Biochemist: The target is a maltose/galactoside acetyltransferase domain-containing protein from Parabacteroides, possibly just one domain of it.

Target sequence: MKEINNYQRFLSGEYCNYLDAEVLEMIVKTQKCLSVLNDITTTEKERKEILSKMLGSIGIHSSIGYNFTCQCGKHIFIGEKTIINNNCTMMDENHIHIGDRVRLLAKKHKNTRPYIECKKGVNLIND

Starting minibinder, 90 residues: MSFEGFREILLRAFLELMENLVENGLLPPDKAEFMIYLFEKIVIEGSASEEELKELINMLKKIGDKHPKQKRTVDLFIEAITFVFKPLNQ

Modelled complex:
Amino acid sequence: MKEINNYQRFLSGEYCNYLDAEVLEMIVKTQKCLSVLNDITTTEKERKEILSKMLGSIGIHSSIGYNFTCQCGKHIFIGEKTIINNNCTMMDENHIHIGDRVRLLAKKHKNTRPYIECKKGVNLIND
Amino acid sequence: MSFEGFREILLRAFLELMENLVENGLLPPDKAEFMIYLFEKIVIEGSASEEELKELINMLKKIGDKHPKQKRTVDLFIEAITFVFKPLNQ
């Protein structure tokens, strides 16, 4: 019989006990990173530092625009020379892999925010 | 997740902590009710004073000092409410 701990339930998208210190610590840390990342006074150097700290990985010369949000951050892996435009949302309960030289452009729509929701097992590869 | 979703998760987790402490006889129900009131003012309403923030922090610290099994969780809540706190005159 397989035992599934609370963090594994979180990763699978099942309801989990957020009182679990491991899960709570992760969501608090990530929200603090997002707050700094999206602050208009944060420098580009600081943004690069926060992205490297918050994400699973991000390659050289890649960038993420403003008003970015995610659930975990640590489950997001971005290659090099990839540009993610403003207003991206990544629901990374499971791993999200975005390759090199990918251009994720904001979808323009009247009265709506551009939105990228990556579901379980989604991989985006360009080149 | 949105910052609003984050606040809702914090509230749900805090309510569960309060319920657990009351059910196990570790916190009087009326004290838990007051702590929930302060928590909501800080995290949901954004209407708490610095004094109210410090009061909730002190109550949480006492719980963590008295109940070592809750120390890590309590410290995380202290960190969280401090992070979300917005001074009213700024």

Where does the binder sit?

Structural biologist: Its first and fourth helices lie along the target's A21 to S35 helix and the preceding loop, which carries Y18 and L19. Its N-terminus reaches the target loop around C70. Every structure and outcome here is computed, with no experimental confirmation.

Biochemist: The first step is E16D. Would that variant bind less well than the starting design, our incumbent?

Structural biologist: No, it is predicted to bind about as well, so E16 stays. The shorter aspartate in helix 1 only grazes target L19, where glutamate rests against it, suggesting that contact matters little.

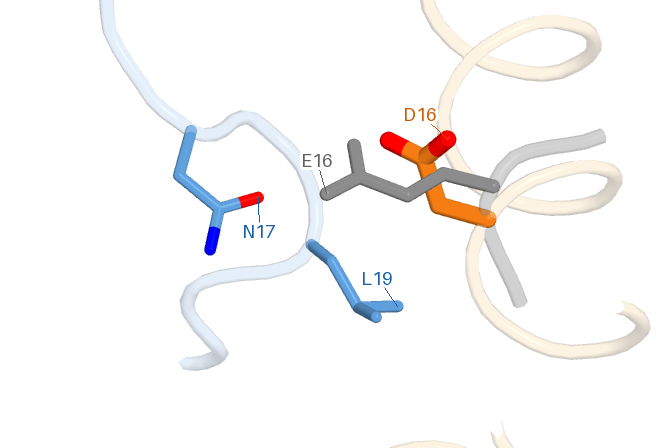
E16D near target N17 and L19, with the old side chain gray, the new one orange and target residues blue. Only one of the repeated predictions is pictured each time, with dashes for its possible hydrogen bonds; a bond that most other predictions lack is treated as absent in the text.

Biochemist: Could F83Y cost the binder some grip?

Structural biologist: Yes, the predicted grip loosens greatly. F83 in helix 4 lies against target Q31, K32 and S35, whereas the variant has no reliable placement. The added hydroxyl may be hard to accommodate there.

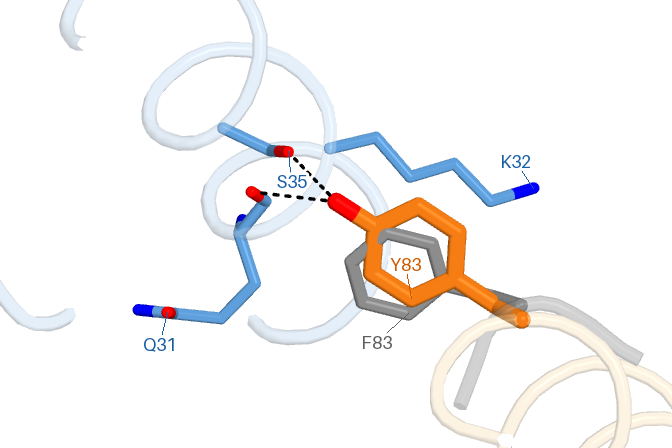
F83Y beside target Q31, K32 and S35.

Biochemist: Rate G5Q+T73L as positive, negative or null for affinity.

Structural biologist: Positive, by prediction, and it becomes the incumbent. In helix 4, T73 only brushes target L19 and A21, while leucine settles against both, plausibly suiting these nonpolar neighbours. Position 5 has no steady contact either way, though neither substitution is tested alone.

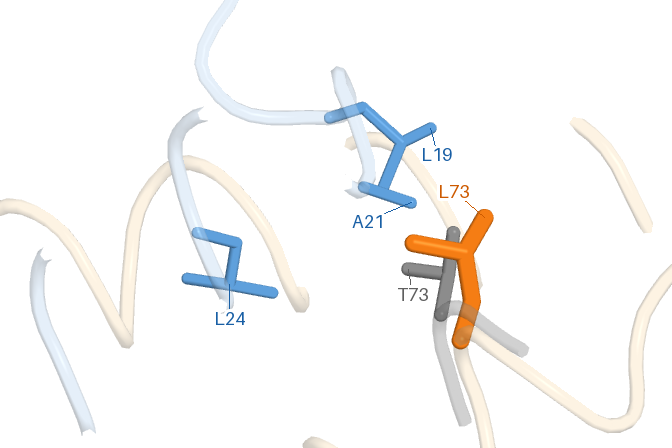
T73L beside target L19, A21 and L24.

Biochemist: Is F6L bad news for binding?

Structural biologist: Yes, predicted binding weakens. The ring in helix 1 spans target I27, V28 and Q31, but leucine keeps only Q31, probably for lack of reach. The backbone of binder M1 also loses its hydrogen bond to that glutamine.

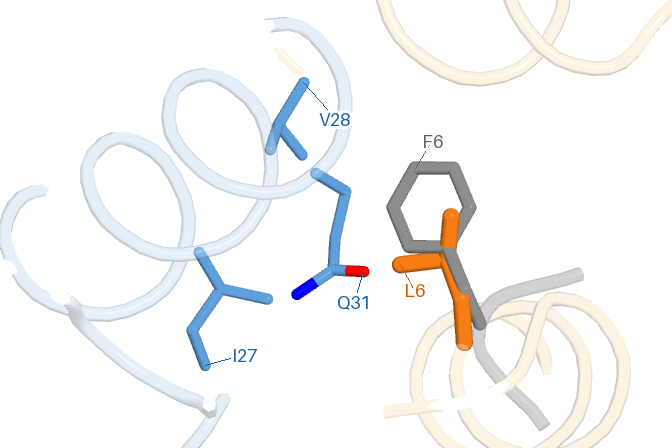
F6L beside target I27, V28 and Q31.

Biochemist: True or false: S2Y+R72Q binds less tightly than the incumbent.

Structural biologist: True, as modelled. The new tyrosine reaches target T89 and Y115, but neighbouring M1 loses hydrogen bonds to target Q31 and C70. Neutral Q72 in helix 4 also gives up the salt bridge to target E25. Either loss could be responsible.

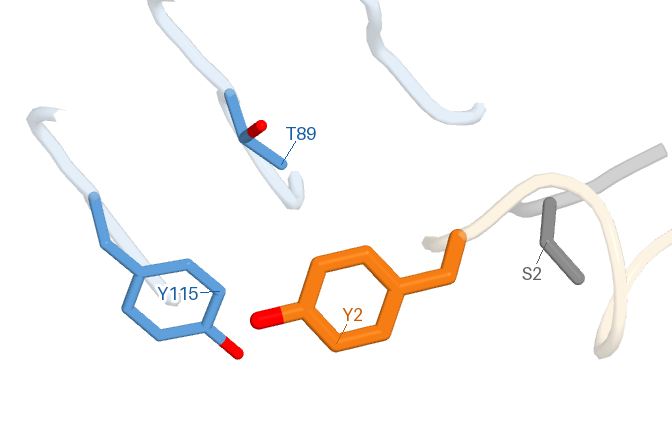
S2Y beside target T89 and Y115.

Biochemist: Would A13L+E16Q+L76I bind less well than the incumbent?

Structural biologist: No, it is predicted to bind better, and all three carry forward. L13 in helix 1 still meets target Y18 and L19, and I76 in helix 4 still meets target A21, L24 and E25, while Q16 eases away from target L19. Leucine may bury more surface than alanine, but the contacts don't explain the gain.

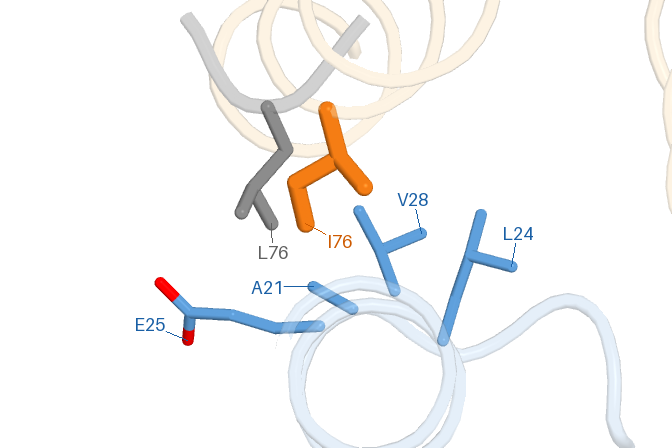
L76I beside target A21, L24, E25 and V28.

Biochemist: Could I9Y loosen the grip?

Structural biologist: No, the computed grip tightens, and Y9 is kept. By now I9 in helix 1 has no steady partner, whereas tyrosine reaches target L24 and I27. Its larger ring probably bridges the gap to that hydrophobic patch.

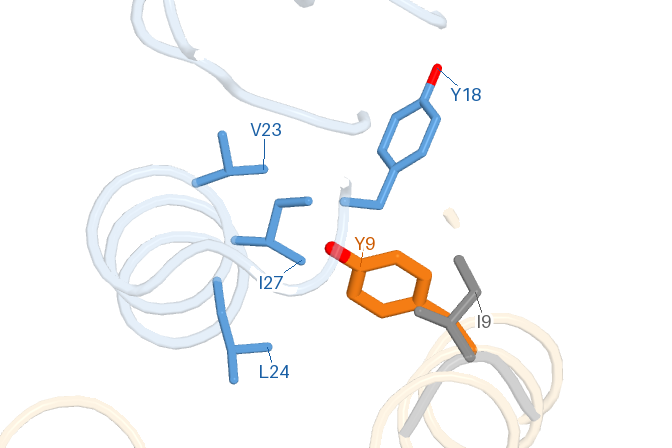
I9Y beside target Y18, V23, L24 and I27.

Biochemist: Is F6M+L73I positive, negative or null for affinity?

Structural biologist: Strongly negative, in the prediction. M6 loses target I27, I73 loses target L19, and binder L13 slips off target Y18. Both substitutions remain hydrophobic, so shape seems to matter too.

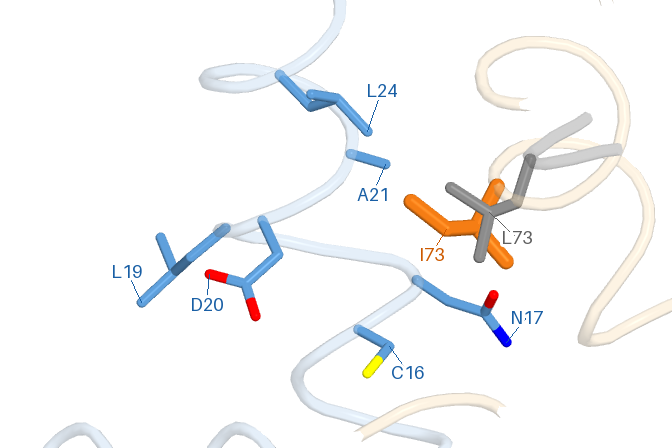
L73I near target L19, A21 and L24.

Biochemist: Does F6V+Y9L+I76V spell bad news for binding?

Structural biologist: Yes, predicted binding is far weaker. V6 retains only target Q31, L9 merely skims target I27, and V76 loses target A21. Shrinking all three probably leaves the target helix poorly covered.

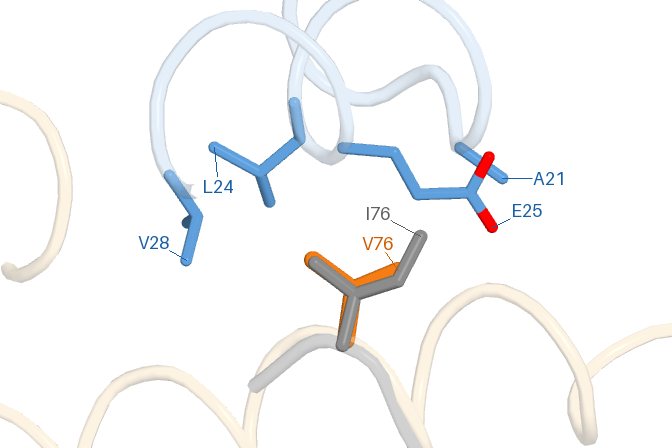
I76V beside target A21, L24, E25 and V28.

Biochemist: True or false: Y9F+Q16M+F83G binds less tightly.

Structural biologist: True, the computed loss is large, and no dependable bound arrangement emerges. Glycine removes the ring lying against target Q31, K32 and S35 and may destabilize helix 4, but the other substitutions could contribute.

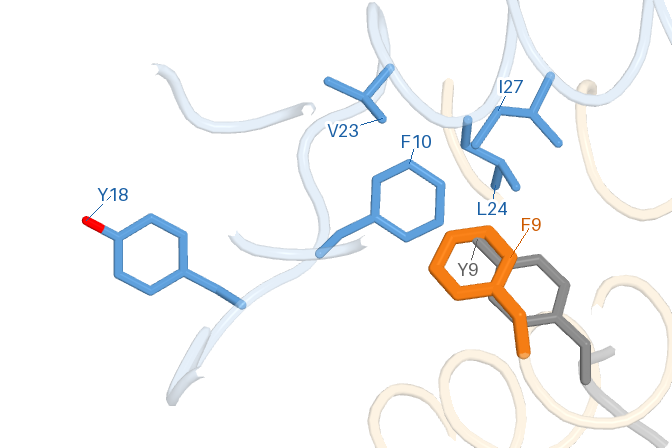
Y9F near target Y18, L24 and I27.

Biochemist: Would E79D+F83Q bind less well?

Structural biologist: Yes, far less well, by prediction. D79 in helix 4 preserves the salt bridge to target K32 but loses target V28, while Q83 loses target Q31 and S35. Charge pairing apparently cannot make up for lost packing.

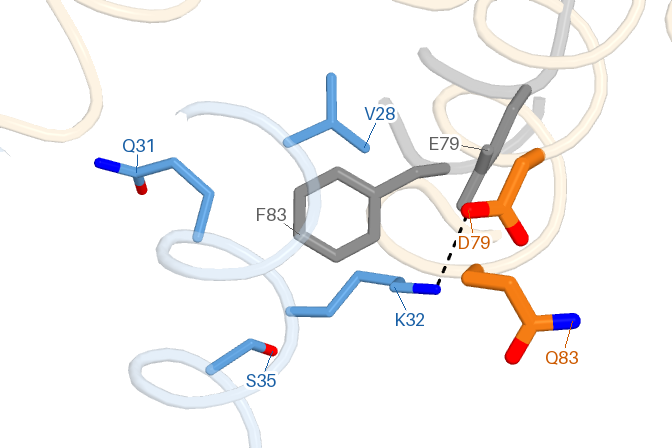
E79D+F83Q beside target V28, Q31, K32 and S35.

Biochemist: Could E40K+P87M cost some grip?

Structural biologist: No, the modelled grip tightens, making this the incumbent. Methionine reaches target S35, where proline has no steady contact, and removing proline may also steady helix 4. Position 40 in helix 2 stays off the target, though an indirect contribution remains possible.

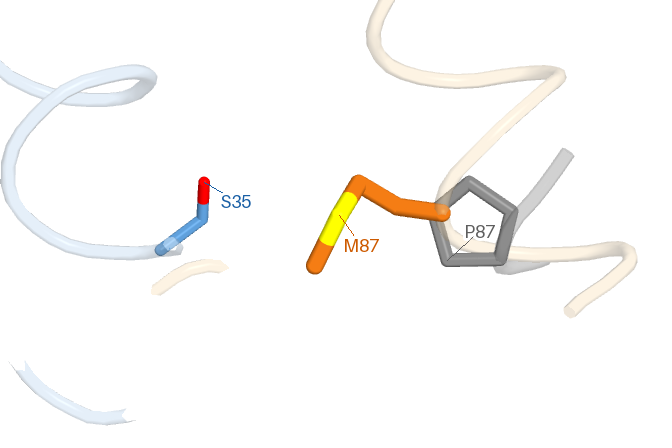
P87M beside target S35.

Biochemist: Rate F6I+I76V for affinity: positive, negative or null?

Structural biologist: Negative, as computed. I6 loses target I27 and V28, V76 loses target A21, and binder M1 drops its hydrogen bond to target Q31. Again, smaller side chains seem to fall short.

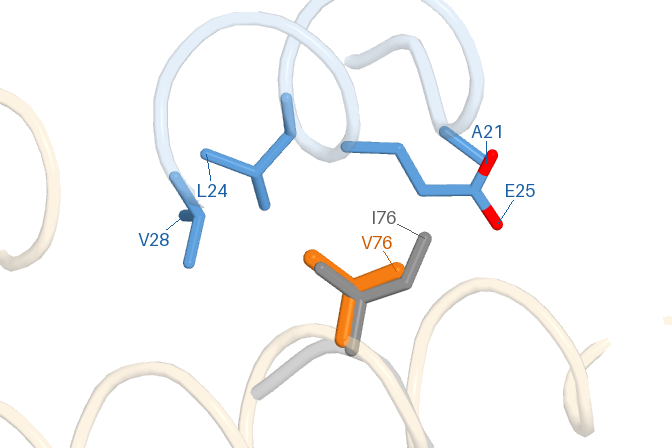
I76V beside target A21, L24, E25 and V28.

Biochemist: Is Y9D+L10K+L13Y bad news?

Structural biologist: Yes, very bad for predicted binding. The incumbent's Y9 now rests on target Y18 and I27, and aspartate holds neither. K10 brings a charge near target L24, I27 and V28, while Y13 trades target L19 for L24. Charges probably suit this greasy patch poorly.

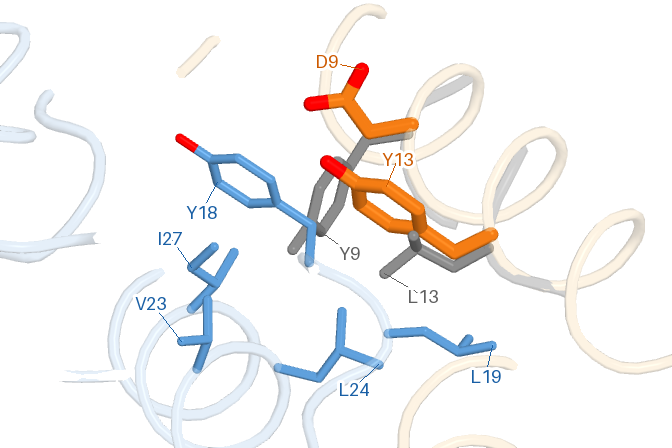
Y9D+L13Y near target Y18, L19, L24 and I27.

Biochemist: True or false: M1N+F6T+Y9W binds less tightly.

Structural biologist: True, far less tightly in the model. N1 loses the backbone hydrogen bonds to target Q31, T69 and C70. T6 hydrogen-bonds to target Q31 but abandons I27 and V28. W9 covers target Y18, L24 and I27, so tryptophan itself may be tolerable.

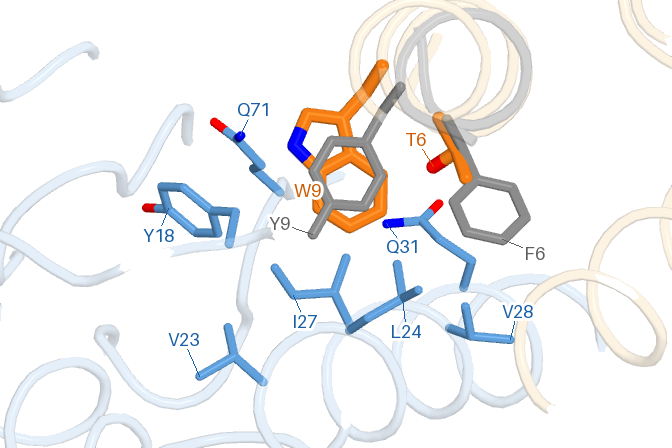
F6T+Y9W near target Y18, L24, I27, V28 and Q31.

Biochemist: Would I76K+F83K bind less well?

Structural biologist: Yes, it is expected to bind much less well, and its placement is too uncertain to read contacts from. Both lysines replace hydrophobic side chains facing the target helix, and K83 might also repel target K32.

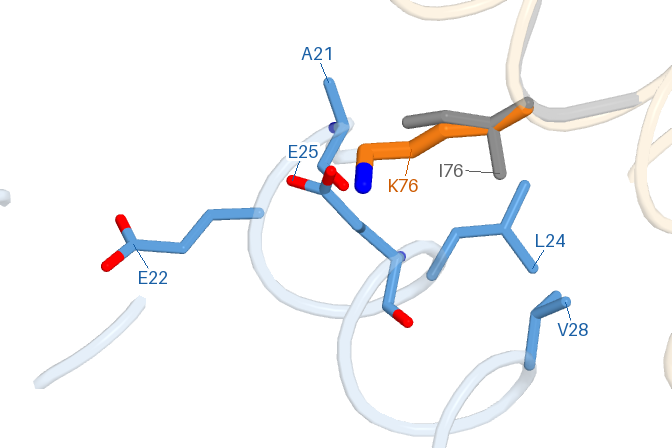
I76K, laid onto the earlier design's pose, near target A21, L24 and E25.

Biochemist: Could L10W+I76Y+F77I weaken the grip?

Structural biologist: Yes, the predicted grip loosens sharply. W10 gains target L24 and V28, and Y76 hydrogen-bonds to target E25. But I77 loses phenylalanine's contacts with target L19 and L24, and binder R72 loses its salt bridge. The new contacts apparently don't compensate.

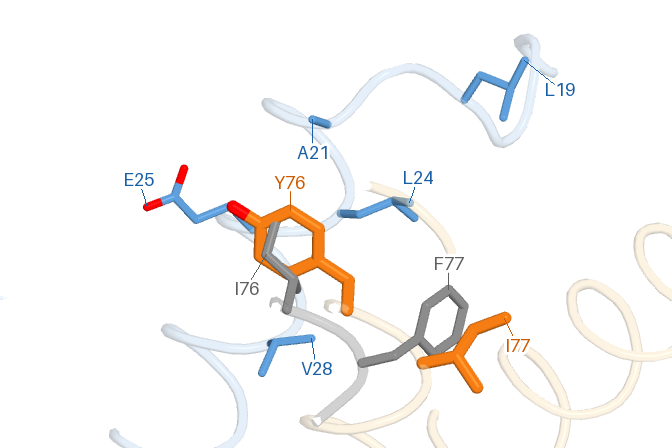
I76Y+F77I near target L19, A21, L24 and E25.

Biochemist: How does S2L+F6Y rate: positive, negative or null?

Structural biologist: Most likely null for predicted affinity, so the incumbent stays. Y6 keeps target I27, V28 and Q31, suggesting either ring serves, and L2 hardly engages. Binder Q16 gains hydrogen bonds to the target backbone, perhaps offset by contacts lost at binder Y9 and M87.

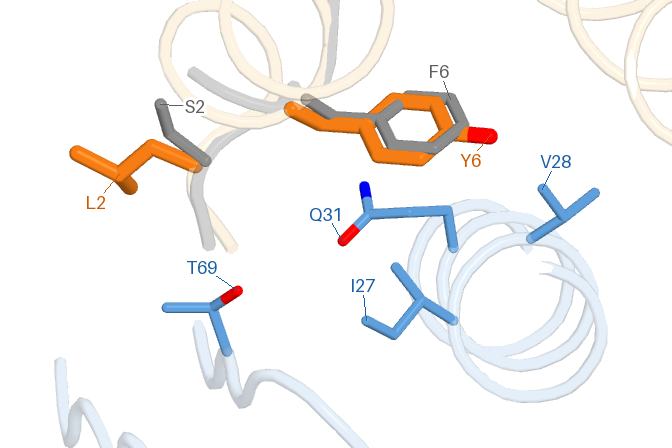
S2L+F6Y beside target I27, V28, Q31 and T69.

Biochemist: Is F3Q+F83L bad news for binding?

Structural biologist: Yes, modelled binding weakens. L83 holds target Q31 and K32, but both it and binder M87 lose target S35, suggesting leucine is too short. Q3 also gives up a faint contact with target Q31, so the blame may be shared.

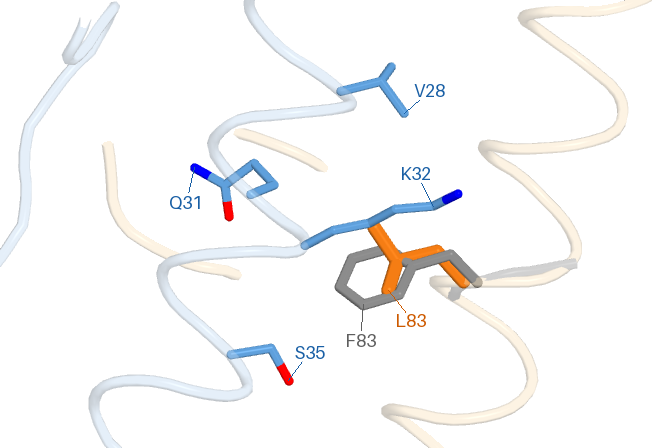
F83L beside target V28, Q31, K32 and S35.

Biochemist: Which design comes out best?

Structural biologist: The one carrying G5Q+I9Y+A13L+E16Q+E40K+T73L+L76I+P87M. It is predicted to bind far better than the start, with a confidently modelled interface.

Final sequence: MSFEQFREYLLRLFLQLMENLVENGLLPPDKAEFMIYLFKKIVIEGSASEEELKELINMLKKIGDKHPKQKRLVDIFIEAITFVFKMLNQ

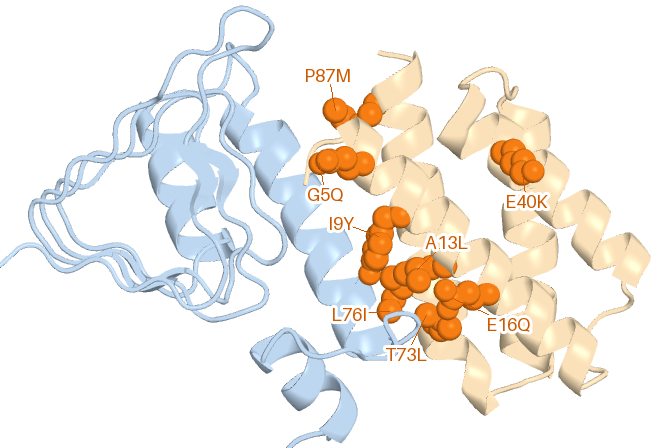
The final complex, with the target pale blue, the binder pale orange and side chains that differ from the start as orange spheres.

Biochemist: So what does this target want from a binder?

Structural biologist: The predictions favor well-fitted hydrophobic cover of its helix and adjoining loop. On the binder, that means phenylalanine or tyrosine at 6 across target I27, V28 and Q31, tyrosine at 9 beside target I27, and phenylalanine at 83 against target Q31, K32 and S35. Of the gains, only Y9 is isolated by a single substitution.

Binder L13, L17, L73 and F77 surround target L19, I76 covers target A21, L24 and E25, and M87 extends to target S35. The favored designs also keep the backbone hydrogen bonds of binder M1 and the salt bridges from R72 and E79 to target E25 and K32.

The predictions argue against nonaromatic residues at binder position 6 and against replacing F83, even with tyrosine. Less certainly, since these come in combinations, they discourage shrinking I76 or F77 and placing charges at 9, 10 or 76.